# Designing a nanobody against a Hymenobacter lipocalin

The target was a lipocalin family protein from unclassified Hymenobacter.

Target sequence: MKLLYASLLLCSISACKPDKDAGPAIIVGRWQLTSVECYCVPSPTPNVAVEFKADGSVVFYKDNKEEARGTYAFTTGKTPCSPNDVPVLELKTSSAFPSGSPAYTIKPSELVIDYGLCVDLFRMTYRRD

Starting nanobody, numbered sequentially: QVQLVETGGGLVQPGGSLKLSCAASGSLSSMQVLGWYRQAPGKQRELVATMIGSFYTTSEDSVKGRFTISRDNAKNTVYLQMNSLKPEDTAVYYCNAITVKDYPTYYWGQGTQVTVSS

Computed backbone of the complex, before any changes:
């Protein structure tokens, strides 16, 4: 009753809550790699982009050529940096791009994928194309 | 459990080349960080080169321009191409891989001896 007219108004302005288990819908699109942090000697950031598609597929580009593809899903799990289950981005690829279930942070124009910088792995930061 | 086995070490004259191989029992795509380390007699093990996926590689300044890390996913093997070898490169070379499921797991090979001697 109280929700009927308010819910309809919110839905008409795309303020409806996303589907459960859908994860952050704003990940869909193309993201350009801006930094790689690791326990290693610094090196120039390569020209790498990642594209998340609404159908659950993901494509990786290097030097504007497709380098790898796979699937992604939002789930929960432990990371090297968290003793408790946290939201993770599950990545399954068929080639050289790292698979796994890293933690993530998504903002409208910034995507951070952290494989475990706290334990000498690496963290990748992207900006939206 | 992943096993790493290095091959390709040996005795070489200064200025020579060697290519080290590291065969992995598990898929390389599940190994987030691949690396080569070396340990000379009486010294601490030191990082030589690192690879993240197939798109990001680094090498230590002492070997930059001379050593190149690479991988062949079809053969499940990582390589270290060593050119312009110097006596100071004499060491046992170790392959290293880091995988992550719940926490990082570090894998090391047994090592292969490289001796650069005139």

All structures and changes in binding described here came from computation rather than measurement.

1. The first variant was V100L/D102R/Y103I, in the binder's CDR3 loop. V100 had rested against target P80 and L121, while D102 and Y103 only grazed the region around P80. This variant probably bound about as strongly as the starting design, which remained the incumbent. L100 kept L121 and exchanged P80 for target Y115, apparently an even trade of hydrophobic contacts, and the other two replacements stayed peripheral.

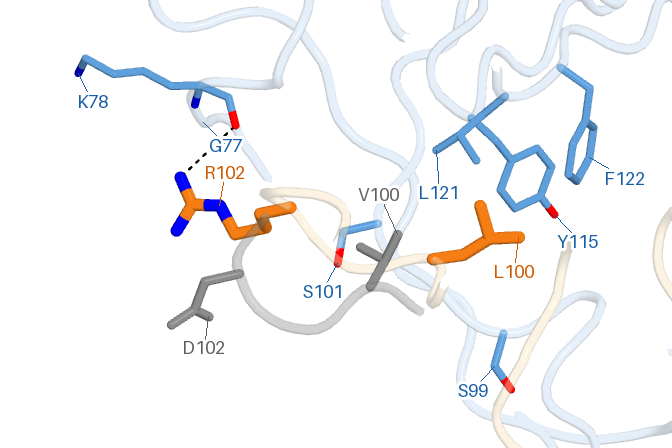
V100L and D102R near target K78, Y115 and L121, with old side chains gray, new ones orange and target residues blue. Each close-up shows one of several predicted models, with close polar atoms joined by dashes; the description keeps to bonds found in a majority of the models.

2. In Y56H/T58P/Y106V, the original Y56 had touched target V36 and P46 and hydrogen-bonded to the S43 backbone. Binder T58 had met target C40 and V41, and Y106 had bonded to the target V119 backbone. Judged against the incumbent, predicted binding was greatly diminished. No reliable pose emerged, so the cause was uncertain, although proline may have distorted CDR2.

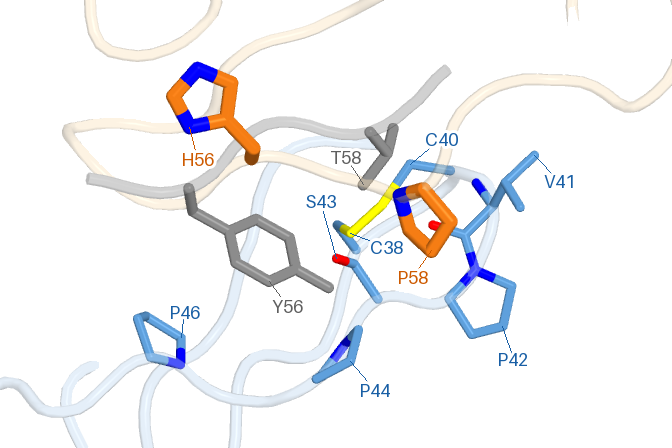
Y56H and T58P beside target C40, V41, S43 and P46.

3. V33F/Y103I/P104M changed a valine lying against target L121 and F122, a tyrosine skimming P80, and a proline contacting P80 and V119. With these replacements, engagement was likely to be severely impaired. The complex could not be modelled with confidence, leaving no contacts to explain the loss.

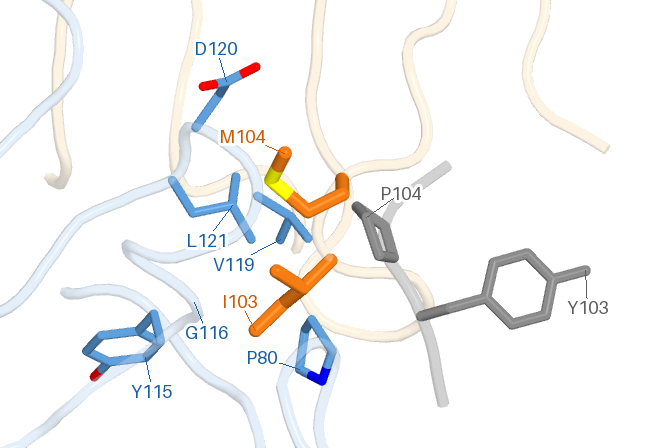
P104M and Y103I near target P80, V119 and L121.

4. S29R/V33I altered CDR1, where S29 had brushed target S95 and V33 had met target L121 and F122. The pair amounted to a large predicted downgrade, with no dependable binding geometry. Although valine to isoleucine looks mild, its effect could not be separated from that of the arginine.

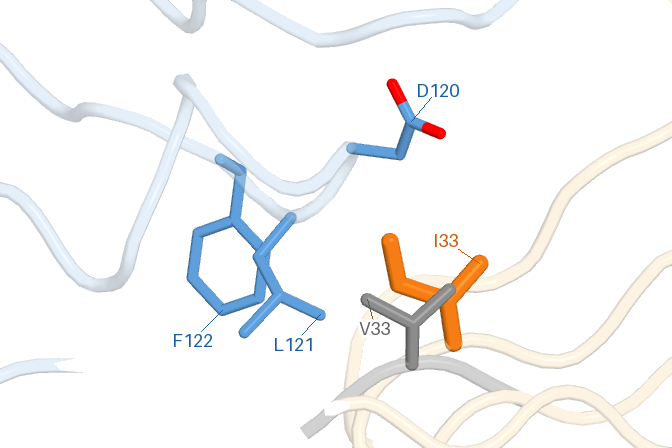
V33I beside target D120, L121 and F122.

5. Before T57P/S59A/Y103W, the T57 backbone had hydrogen-bonded to target S43, while S59 and Y103 lightly touched target V41 and P80, respectively. The variant probably bound far less strongly, and its placement was unresolved. Proline lacks an amide hydrogen and restricts the backbone, so it may have disrupted the pairing with S43.

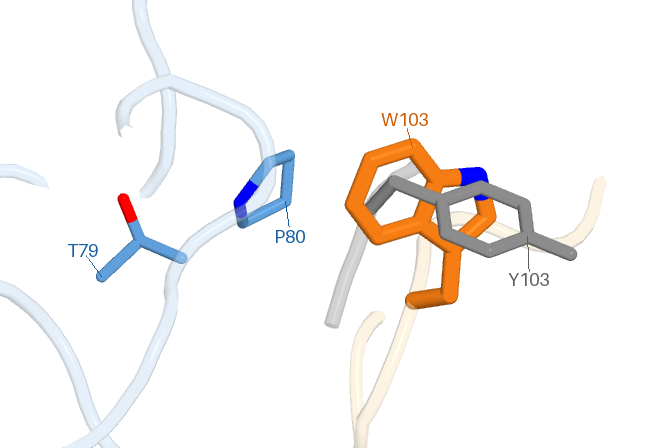
Y103W near target T79 and P80.

6. I52S/S54T/D102L replaced an isoleucine seated against target C38 and F122, along with marginal contacts near target E67 and K78. Relative to the incumbent, it conferred sharply diminished binding in the prediction. No trustworthy pose was available, but putting a small polar serine against that nonpolar surface was one plausible cost.

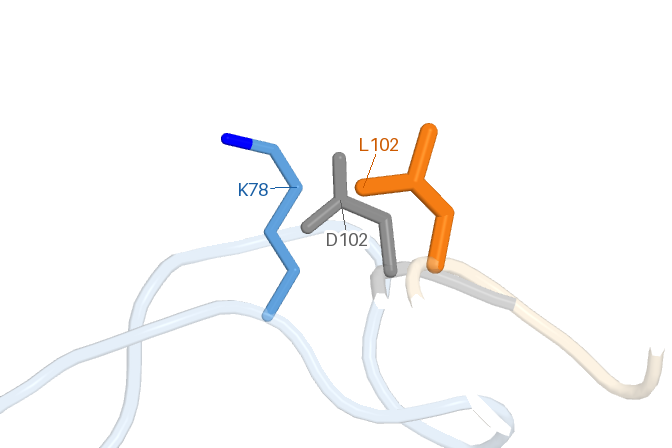
D102L near target K78.

7. In Q32L/P104V, the outgoing glutamine had touched target F122 and hydrogen-bonded to the S99 backbone, and the proline had contacted target P80 and V119. Engagement was likely to be enhanced, and this variant became the incumbent. L32 lay against target F97 and L121, V104 kept the proline's partners, and binder Y106 gained packing against target D120. Burying more hydrophobic surface may have outweighed the lost hydrogen bond.

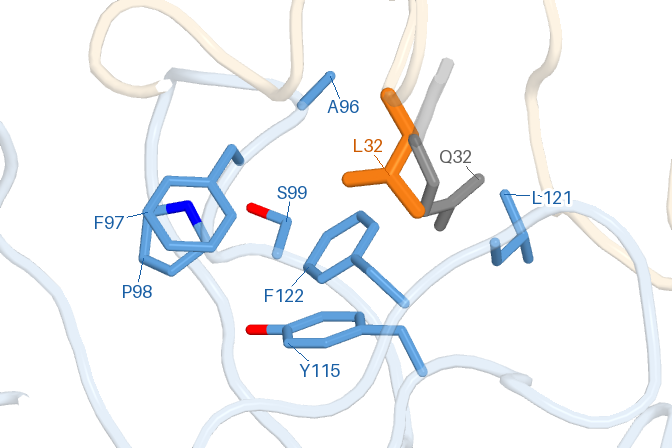
Q32L among target F97, S99, L121 and F122.

8. L28I/T58S changed a leucine with no consistent target contact and a threonine that now touched target C40 and hydrogen-bonded to S43 and the V41 backbone. It was roughly neutral for predicted binding and was not kept. S58 retained the C40 and V41 interactions, suggesting that the threonine methyl and the S43 bond were dispensable.

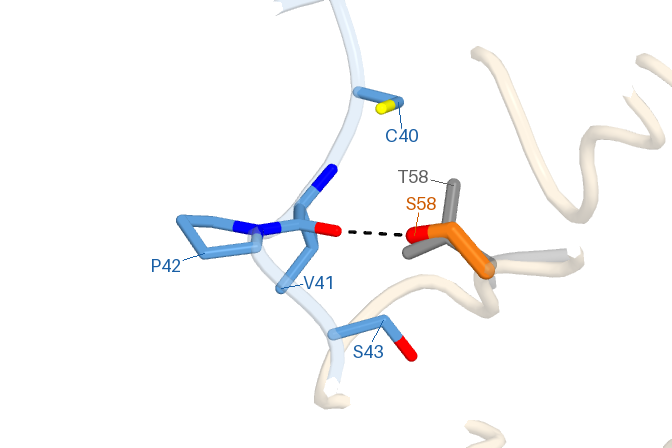
T58S beside target C40, V41 and S43.

9. S54I/T57S/S59D fell within CDR2. S54 had hydrogen-bonded to target K62 and E67, T57 had bonded to target S43, and S59 had skimmed target V41. The variant probably bound much less strongly. All those bonds disappeared, as did the one from binder T58 to V41. Because T57 had bonded through its backbone, that loss suggested a change in how the loop sat.

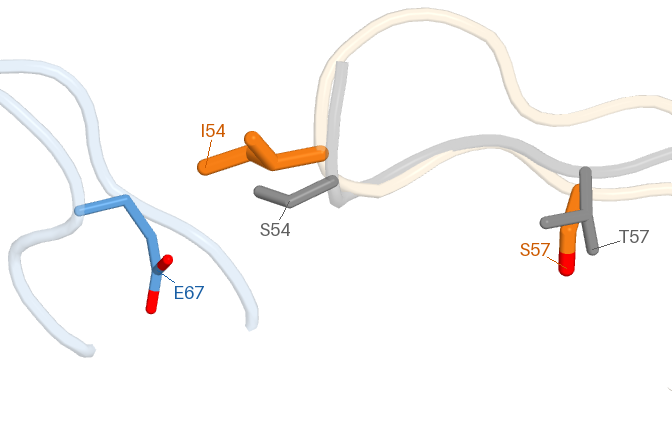
S54I and T57S, shown with target E67.

10. In V33T/G53L/I98V, V33 had contacted target L121 and F122, G53 had scarcely reached target F97, and I98 had leaned on L121. Judged against the incumbent, the set conferred improved predicted binding and was carried forward. L53 reached target P98, Y115, F122 and M124, while T33 kept F122 and V98 kept L121. Binder S54 also traded its bond with target K62 for one with A96. Leucine plausibly filled a hydrophobic space that glycine had left empty, though it was not tested alone.

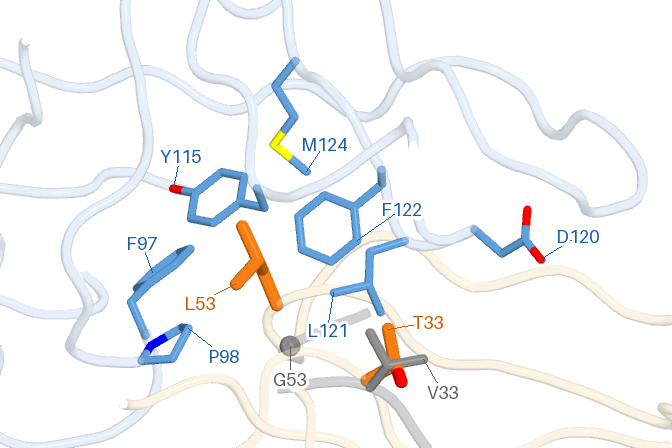
G53L and V33T among target P98, Y115, F122 and M124.

11. Before L32V/S54D/S59R, L32 had rested on target Y115 and F122, S54 had bonded to the target A96 backbone, and S59 had grazed target V41. With these changes, engagement was likely to be greatly impaired. The pose shifted: V32 kept only F122, D54 had no stable partner, and binder L53 lost target P98 and Y115. Poorer coverage of this hydrophobic patch was a possible cause.

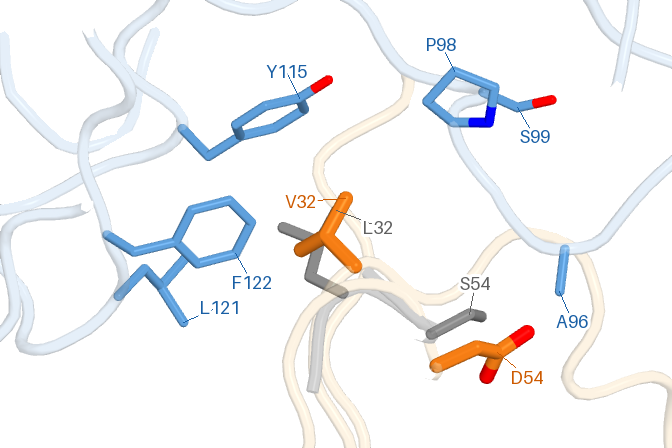
L32V and S54D near target A96, Y115 and F122.

12. T50P/F55L/T57F replaced a threonine just reaching target C40, a phenylalanine nestled among target L33, P46, V48, F97 and M124, and the threonine bonded to target S43. This was a major predicted downgrade, and the binder could not be placed reliably. Losing the well-surrounded ring or straining the backbone with proline could each have contributed.

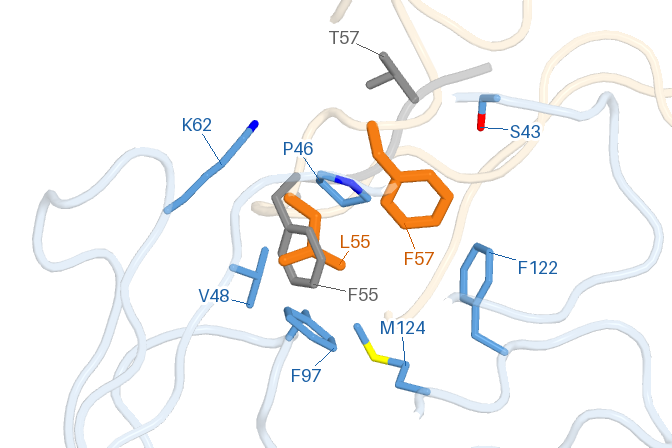
F55L and T57F near target S43, V48, F97 and M124.

13. L32Q/T33V/L53G restored three starting residues. All three outgoing side chains had touched target F122, with both leucines also meeting Y115 and L53 reaching target P98 and M124. The variant probably bound far less strongly. Q32 recovered its bond to target S99 and V33 kept F122, but G53 made only glancing contacts. The regained bond apparently could not compensate for the lost packing.

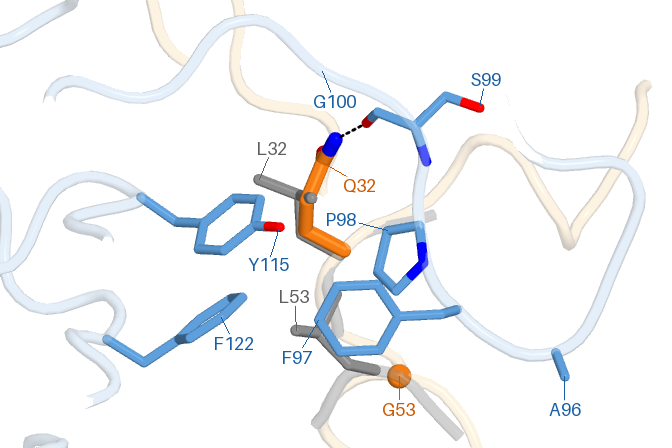
L32Q and L53G among target P98, S99, Y115 and F122.

14. In V100T/Y106R, the valine had lain against target P80, and the tyrosine by now only brushed target V119. Compared with the incumbent, the pair conferred essentially no change in predicted binding and was set aside. T100 met target S99 instead, and R106 hydrogen-bonded to the V119 backbone. These CDR3 positions seemed to tolerate quite different chemistry.

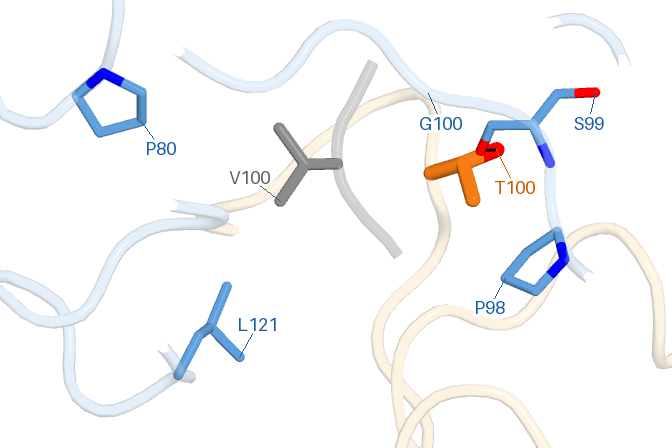
V100T near target P80, S99 and L121.

15. Before S30I/L32Y/Y56V, S30 had skimmed target P98, L32 had met target Y115 and F122, and Y56 had engaged target V36, S43 and P46. Binding was likely to be impaired. Y32 added target P98 and G100, but V56 retained only P46, and binder positions 56 to 58 lost their hydrogen bonds to target S43 and V41. That loosening may have outweighed the new CDR1 contacts.

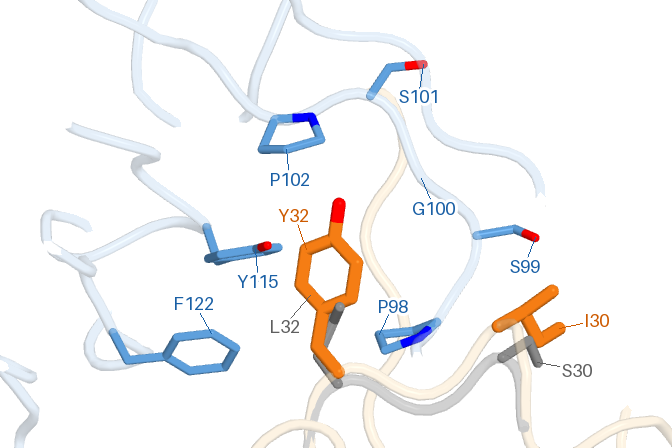
L32Y and S30I near target P98, G100, Y115 and F122.

16. T33R/T58S/Y106R changed a threonine against target F122, another engaging target C40 and V41, and the tyrosine near target V119. It was a predicted upgrade and became the incumbent. R33 formed a salt bridge with target D120 and hydrogen-bonded to the D120 and L121 backbones. S58 preserved its predecessor's contacts, and R106 bonded to the V119 backbone. T58S and Y106R had appeared in neutral variants, which hinted at a role for the long, positively charged R33 without isolating it.

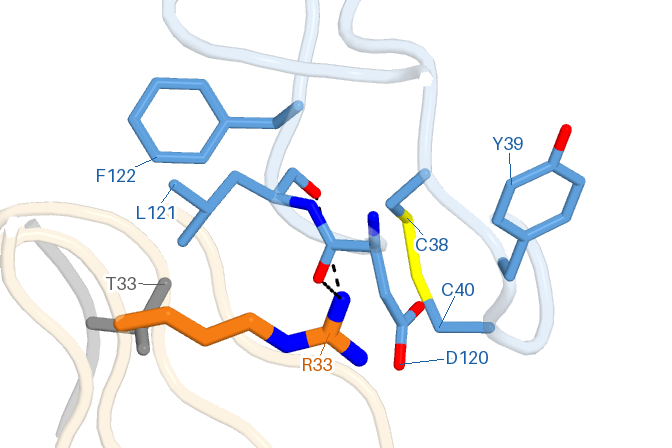
T33R beside target D120, L121 and F122.

17. S54G/R106N removed a serine now only grazing target A96 and the arginine bonded to target V119. The variant probably bound about as strongly, so the incumbent stayed. Neither new residue held a steady contact, and binder R33 lost its salt bridge and its bond to target L121, while L53 regained target Y115. The contacts did not readily explain the tie, which cautioned against treating that salt bridge as essential.

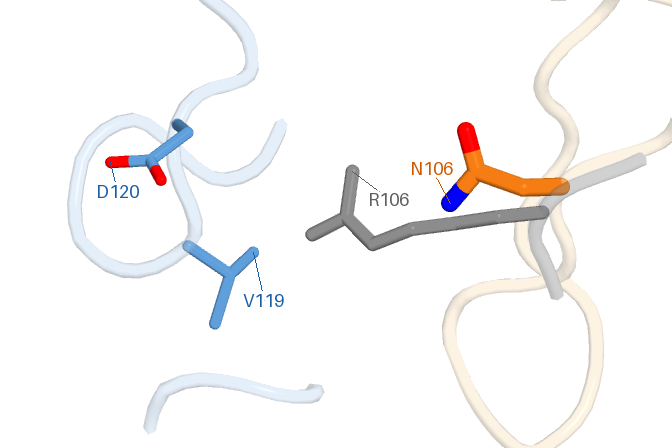
R106N near target V119 and D120.

The best design was variant 16, which built on variants 7 and 10. It differed from the start by Q32L/V33R/G53L/T58S/I98V/P104V/Y106R and was predicted to bind far better, with a confidently modelled interface.

Final sequence: QVQLVETGGGLVQPGGSLKLSCAASGSLSSMLRLGWYRQAPGKQRELVATMILSFYTSSEDSVKGRFTISRDNAKNTVYLQMNSLKPEDTAVYYCNAVTVKDYVTRYWGQGTQVTVSS

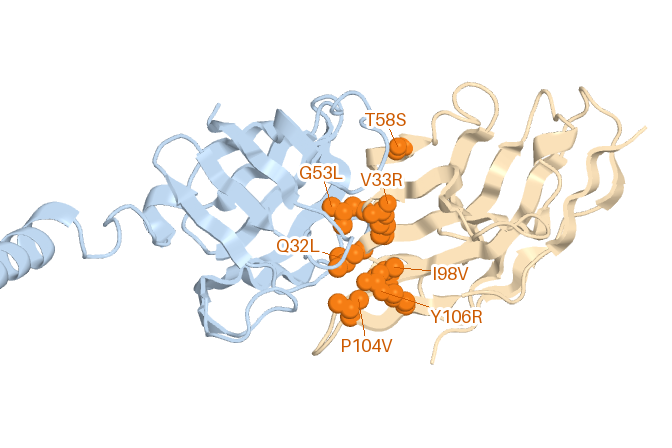
The final complex, with the target pale blue, the binder pale orange and side chains that differ from the start as orange spheres.

The predictions favored a binder that covered the target's hydrophobic surface around F97, P98, Y115, L121, F122 and M124, using leucines at 32 and 53 alongside the original I52 and F55. They also favored an intact CDR2 edge along target C40 to S43, with tyrosine at 56, the backbone bond from T57, and a small hydroxyl residue at 58. Arginine at 33 complemented target D120 and the nearby backbone. CDR3 was more permissive, with valines at 98, 100 and 104 sufficient to cover target P80, V119 and L121.

The predictions disfavored variants that shrank binder I52, L53, F55 or Y56, put proline into CDR2, enlarged S54, replaced T57 or S59, or placed a larger nonpolar residue at 33. Each of those replacements came with others, so the evidence was stronger for preserving CDR2 packing and hydrogen bonding as a whole than for any single prohibition.